Supplementary note: stepwise sequence changes in a 63-residue minibinder against a BamA/TamA family outer membrane protein

The target is a BamA/TamA family outer membrane protein from Sphingomonadaceae; the sequence used may be one domain of it.

Target sequence: MPAPPPDAMNSNLSAIGPSFAYDTRDSATQPHRGVMLSANWLFGLRALGDSYSHDKLQMAANSYLPIGAGTVIALRGALCAAGGNAPYYDLCLFGANNDLRGYVTGRYRDKASWATQAEWRQHVSGRWGATAFVGLGGIAPSAGTIIDKGKLLPAGGIGLRYRPFRSNDVQLRVDLAAGKDDHAVYVGIAEAF

Starting binder sequence: SEEEEYQRLKALALKAIKTGTEKDGQEFLEAFAEVQQANGGENSPENIELFLIFMRFLVKKNQ

The predicted pose of the binder on its target:
């Protein structure tokens, strides 16, 4: 991995921009149905203390389908496009936001990234649940070159869920995931997305 | 800020460990879940620390 440019070591990142969110999920932490759409477009300007003049557009969509018998299918798509003089640490970082599990955040990074994933979420017995997930995404030098200059990044994995309190539906999560060249364990509270 | 949220979560976690009560454990769990959902559930050292503190709480509570 190349070292960051010297001026990135002294960067001051300040950004503003419009955002949009639309959320019909039945739960933010343990969703079983609904959709979530989000977008933001942040501009880093010298007048706001930014060392570089750049922008970044990020968009995501989630959908959740209850199939019955304790089963939920969760779907997610995410896009990122950075323009201008985006510093190395503020490129589109593949692996962020669990997009995709199996990749260390930022090991793959460029001015464009995309990710799609599907997760089968199954209640098993009592406090326990299990999941399986697959995903495909990539990075590219720009949004317009995703097809012809992009790098394809597949991923997949399995997970375990545990509900510690009967009066509360929030669950502990442990996921084992593998990407193209690596694997990872993720721990957390609530679903990955 | 993100640092303020982390310090708040850590304080809730330490309170839950200190008291050992289900009420304090649930308060921490719910706050942690809300922050993780807002921040995308990063596998950061801070999130791992908070997760491990909660595991300690669960072990202590079940003794």

Structures and outcomes alike are computed, not measured: the effect of each change is inferred from how a structure prediction model judges the interface.

The first step makes the change L58M in helix 3 of the binder. This change is predicted to be neutral for binding, and the incumbent, here the starting design, stays. L58 packs against the target's loop residue P164, and M58 does the same, while the binder's F51 picks up a contact with the target's I189. Both side chains are nonpolar and similar in bulk, which probably explains why so little changes.

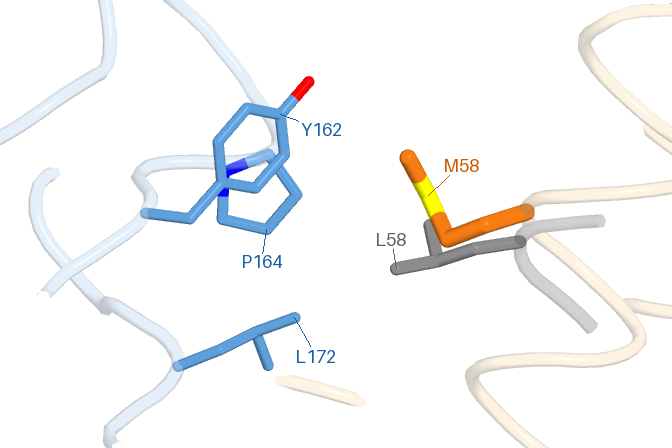
The L58M change in close-up, with the old side chain in gray, the new one in orange and the target's Y162, P164 and L172 in blue. Each close-up shows one of several predicted models, with close polar atoms joined by dashes; a bond that most other predictions lack is treated as absent in the text.

The second step makes the change Q37Y in helix 2. One would expect this variant to bind the target just as tightly as the incumbent, which is kept. Q37 lies against the target's T29 and hydrogen-bonds to the backbone of E191. Y37 keeps both contacts, adds a hydrogen bond to the backbone of T29 and also touches A28 and A190. The larger aromatic ring reaches more of the target, but the contacts do not explain why this brings no predicted benefit.

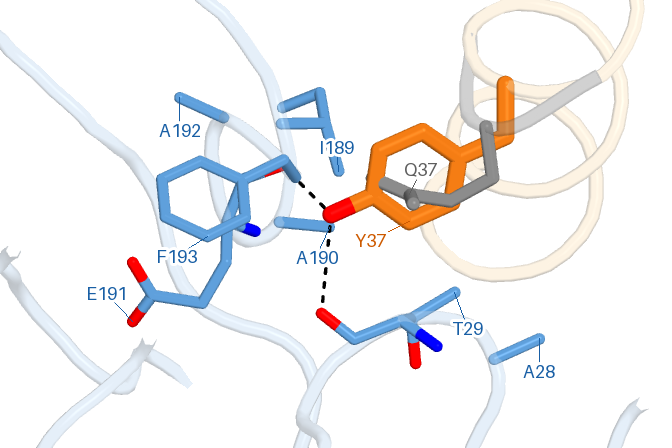
The Q37Y change in close-up, with the target's A28, T29, I189, A190, E191, A192 and F193.

The third step combines E22N + E30R in helix 2 with F57Y in helix 3. When the three are modelled together, the complex is essentially unaffected, and the incumbent stays. N22 and Y57 still pack on the target's F165, as E22 and F57 do. E30, which hydrogen-bonds to the target's N168, gives way to an arginine with no lasting contact. The E30 contact is therefore perhaps dispensable, although a loss there could be masked by the other two changes.

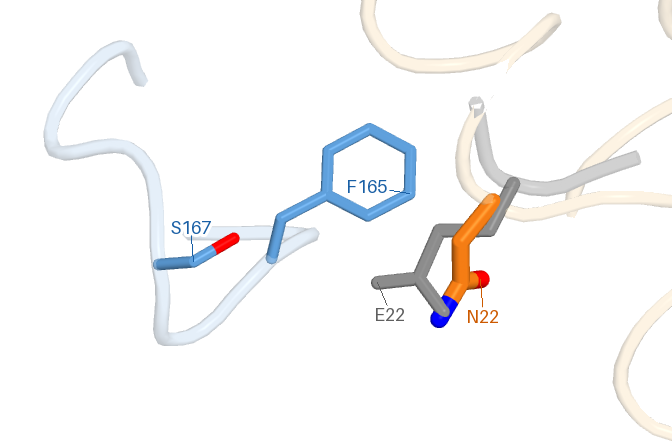
The E22N change in close-up, with the target's F165 and S167.

The fourth step combines M55N + F57V + K61L, all in helix 3. It seems that this variant binds the target less strongly than the incumbent, by prediction, so it is dropped. F57 loses its packing on the target's F165 when it becomes valine, while L61 gains a contact with that same residue. M55 has only a marginal contact with L172, and N55 has none. A likely reason is that the small valine cannot replace the phenylalanine ring, but the three changes are not separated.

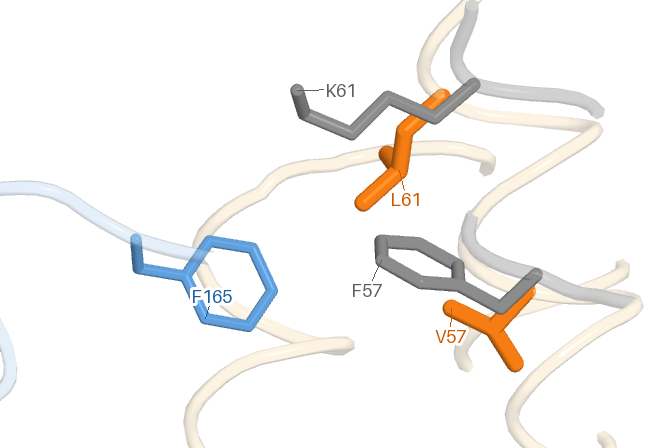
The K61L and F57V changes in close-up, with the target's F165.

The fifth step makes the change E22D in helix 2. With the incumbent as the point of comparison, the predicted outcome is a wash, and the incumbent stays. D22 still packs on the target's F165. Nearby, the binder's L58 gains a contact with Y162 while E30 stops packing on N168. Aspartate keeps the negative charge on a shorter side chain, which may be why the effect is so small.

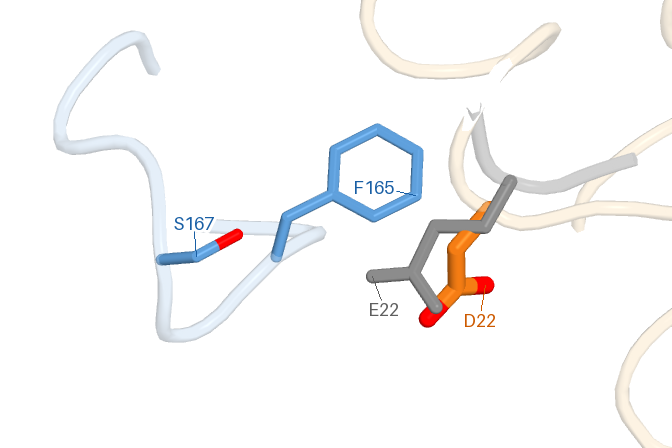
The E22D change in close-up, with the target's F165 and S167.

The sixth step makes the change Q26H, also in helix 2. The variant is predicted to lose affinity, and the incumbent is kept. Q26 packs on the target's F165 and hydrogen-bonds to S167. H26 still packs on F165 but trades the S167 bond for one to N168, and E30 no longer packs on N168. I48 gains a contact with V187. The bulkier imidazole ring may crowd this polar loop, though the contact count alone would not foretell a loss.

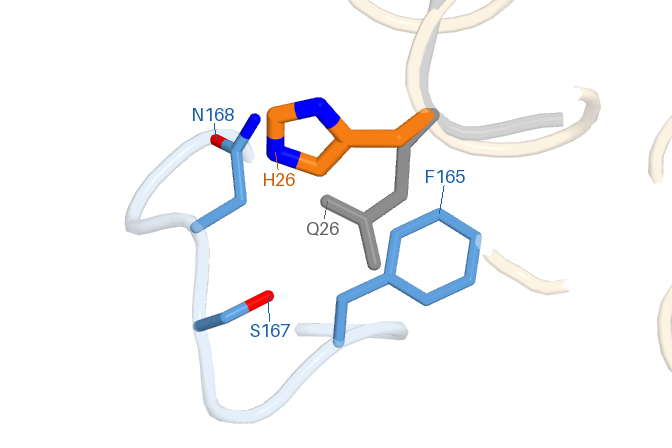
The Q26H change in close-up, with the target's F165, S167 and N168.

The seventh step combines E22T + Q26N in helix 2 with I48L in helix 3. As a group these changes are predicted to be destabilizing for binding, and the incumbent stays. T22 still packs on the target's F165, and N26 hydrogen-bonds to both S167 and N168. Against that, L48 loses a marginal contact with V187, and Q36 loses its hydrogen bond to the backbone of I189. Threonine also removes the charge of E22, but the result cannot be pinned on any one change.

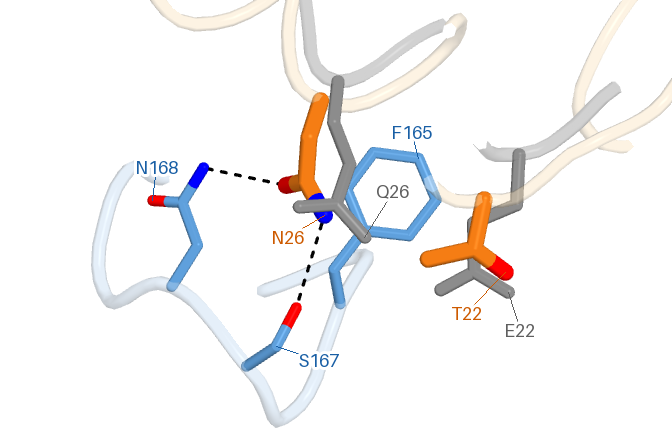
The Q26N and E22T changes in close-up, with the target's F165, S167 and N168.

The eighth step combines Q36L + Q37I in helix 2 with F54L in helix 3. One would expect this variant to bind about as tightly as the incumbent, which is retained. The binder shifts on the target. L36 packs on G188 in place of the Q36 hydrogen bond to the backbone of I189, and neither I37 nor L54 makes a steady contact, whereas F54 packs on P164, F165 and L172. In the new pose E22 hydrogen-bonds to S167, E42 hydrogen-bonds to T105 and M55 packs on L172. These gains may offset the losses.

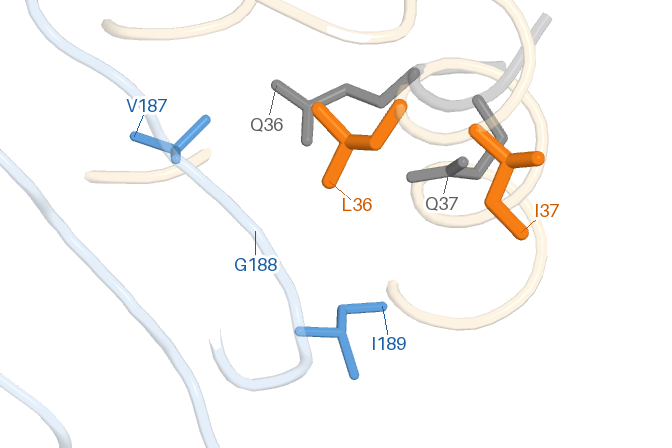
The Q36L and Q37I changes in close-up, with the old binder laid onto the new pose and the target's V187, G188 and I189.

The ninth step combines A11K in helix 1, V35A in helix 2 and N43V in the loop between helices 2 and 3. When the three are modelled together, the complex is strongly stabilized, and this variant becomes the incumbent. Neither A11 nor V35 touches the target, before or after. N43 hydrogen-bonds to the backbone of the target's V185 and packs on Y186, whereas V43 packs on V187. The binder shifts: E22 now hydrogen-bonds to S167, E42 to T105, and L29 packs on L172, while E30 gives up its bond to N168. A nonpolar side chain plausibly suits V187, but the share owed to each change is unknown.

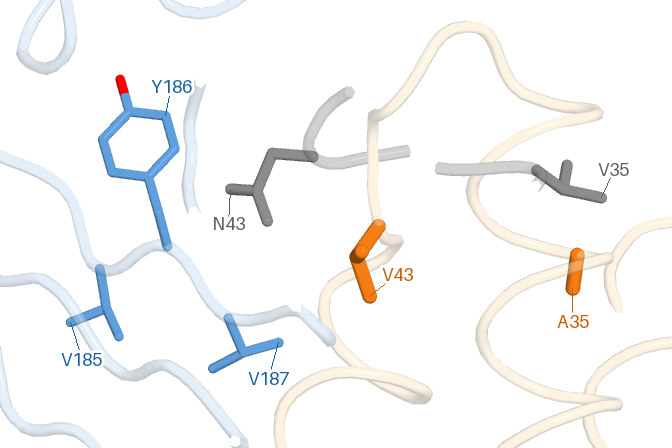
The N43V and V35A changes in close-up, with the target's V185, Y186 and V187.

The tenth step, built on that new incumbent, combines E22L + L29V in helix 2 with I48Y in helix 3. It seems that this variant binds the target far less strongly, by prediction, and it is discarded. In the incumbent, E22 packs on the target's F165 and hydrogen-bonds to S167, L29 packs on F165, L172 and I189, and I48 packs on V187. With the changes, the model finds no placement it can trust, so no new contacts can be read. Leucine cannot make the side-chain hydrogen bond of E22, which may contribute, but the three changes are inseparable.

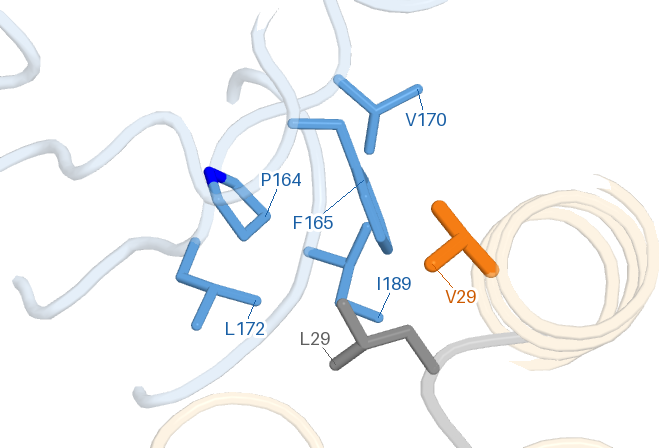
The L29V change in close-up, with the target's P164, F165, V170, L172 and I189.

The eleventh step makes the change L58M again, now on the improved background. With the incumbent as the point of comparison, the predicted outcome is a gain, and M58 is carried forward. L58 packs only on the target's P164. M58 packs on P164 and F165, and its backbone hydrogen-bonds to Y162. F54 gains a contact with L172, while L52 loses one with V187. Methionine's long, flexible side chain may fit better in the shifted pose than it did in the first.

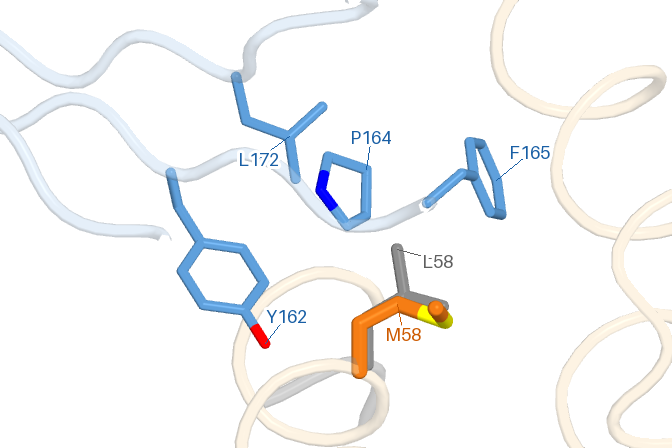
The L58M change in close-up, with the target's Y162, P164, F165 and L172.

The twelfth step combines E22Q + L29K in helix 2 with N62S near the end of helix 3. The variant is predicted to lose a great deal of affinity, and the incumbent stays. L29 packs on the target's F165, L172 and I189. N62 packs on R127 and hydrogen-bonds to Y162 and to the backbone of P164. Once again no dependable pose emerges. Placing a charged lysine among nonpolar residues is a plausible cause, but the other two changes may share in it.

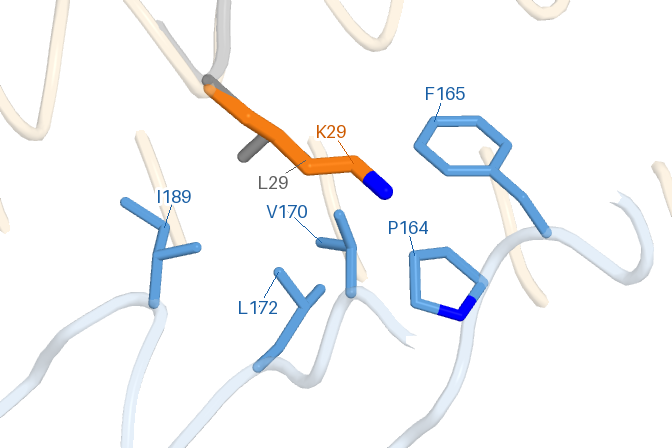
The L29K change in close-up, with the variant laid onto the earlier design's pose and the target's P164, F165, V170, L172 and I189.

The thirteenth step combines E22D in helix 2 with M58S + N62M in helix 3. Together they are predicted to be destabilizing for binding, and the incumbent is kept. D22 still packs on the target's F165 but loses the hydrogen bond to S167. S58 keeps the backbone bond to Y162 but not the packing on P164 and F165. M62 still packs on R127 without either hydrogen bond of N62. Small, polar serine offers little nonpolar surface, which probably hurts, though no single change can be blamed.

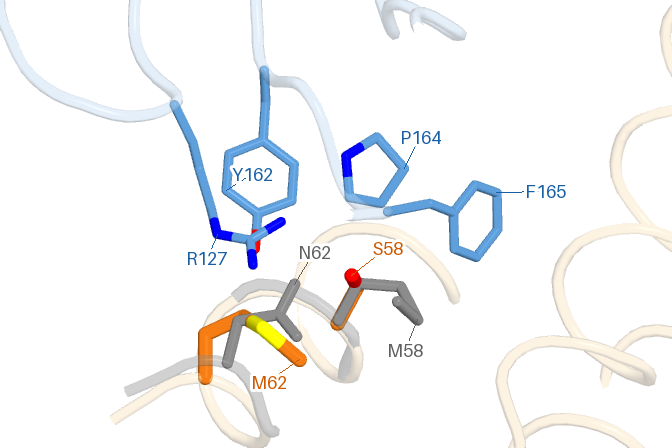
The N62M and M58S changes in close-up, with the target's R127, Y162, P164 and F165.

The fourteenth step makes the change E42D in the loop. One would expect this variant to bind the target much more weakly than the incumbent, which stays. E42 hydrogen-bonds to the target's T105; D42 instead forms a salt bridge with R173. The binder shifts, and E22 loses its bond to S167, L29 its packing on L172 and F32 its packing on V187. Q26 regains a bond to S167. Aspartate is shorter than glutamate, so it may be unable to hold T105 without moving the binder.

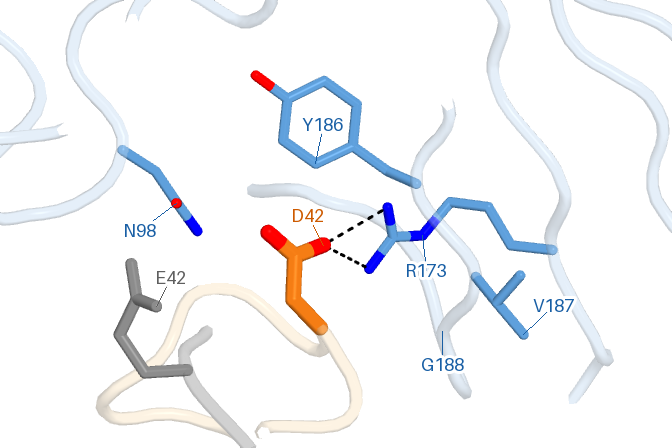
The E42D change in close-up, with the old binder laid onto the new pose and the target's N98, R173, Y186, V187 and G188.

The fifteenth step makes the change M55Y in helix 3. When it is modelled, the complex is destabilized, and the incumbent stays. M55 packs on the target's W128, Y162, L172 and V174, and Y55 touches the same four residues. The contacts therefore do not explain the loss; a rigid ring may simply fit less well there than a flexible chain.

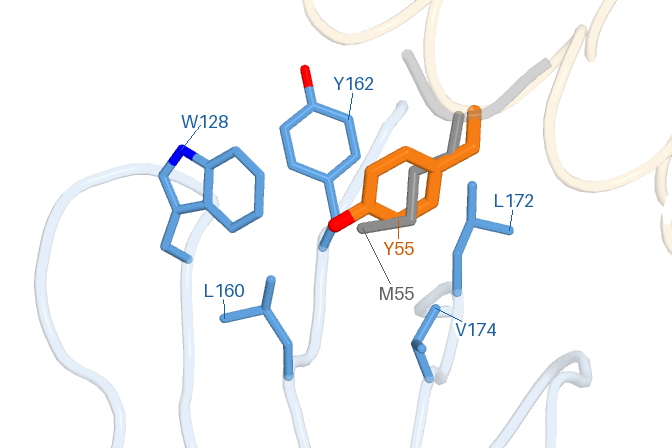
The M55Y change in close-up, with the target's W128, L160, Y162, L172 and V174.

The sixteenth step makes the change F51I in helix 3. It seems, by prediction, that this variant binds the target less strongly than the incumbent. F51 packs on the target's L172, V187 and G188; I51 keeps L172 and V187 but exchanges G188 for I189. V43 and F32 both lose their packing on V187, although Q26 gains a bond to S167. Isoleucine is smaller than phenylalanine and probably fills the site less completely.

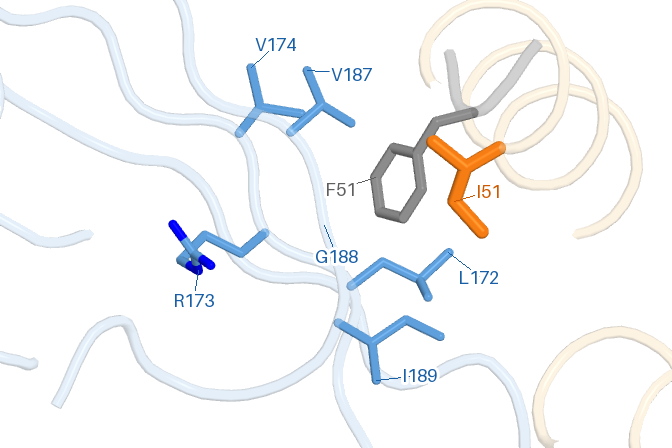
The F51I change in close-up, with the target's L172, R173, V174, V187, G188 and I189.

The best design overall is therefore the one from the eleventh step, carrying A11K + V35A + N43V + L58M. It is predicted to bind far better than the starting design.

Final binder sequence: SEEEEYQRLKKLALKAIKTGTEKDGQEFLEAFAEAQQANGGEVSPENIELFLIFMRFMVKKNQ

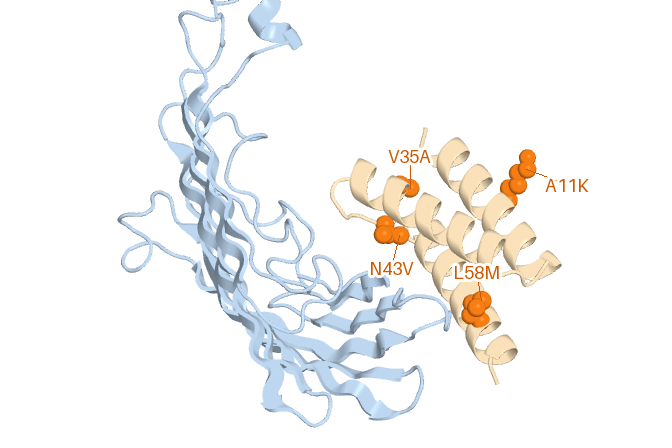
The whole final complex, with the target in pale blue, the binder in pale orange and the side chains that differ from the start as orange spheres.

The predictions favor a binder that covers the target's nonpolar strand residues, L172, V174, V187 and their neighbours, and anchors its edges with a few polar contacts. In the core, position 51 wants a large aromatic side chain, since isoleucine alone costs predicted affinity. Position 55 wants methionine: tyrosine alone is worse, and asparagine is worse in company. Position 58 favors methionine, but only in the shifted pose; in the original pose it matches leucine. Position 29 probably needs leucine, because both variants that replace it, with valine or lysine, fail badly, though always alongside other changes. Valine at position 43 belongs to the most helpful group of changes but is never tested alone.

Among the polar positions, E42 is the clearest: even aspartate is far worse, so both the length of the side chain and its bond to T105 seem to matter. Q26 is best left alone, since histidine is worse by itself and asparagine is worse in a group, even though both gain contacts with N168. E22 tolerates aspartate in the original pose; in the later one, its bond to S167 looks worth keeping, though every replacement there comes with others. N62, which bonds to Y162 and the backbone of P164, deserves the same caution. Position 37 is permissive, as tyrosine makes no predicted difference.

What to avoid, then, is charge or lost bulk in the nonpolar core, shortening the loop glutamate, and judging a change by its number of contacts, since several variants here gain contacts without any predicted gain in binding.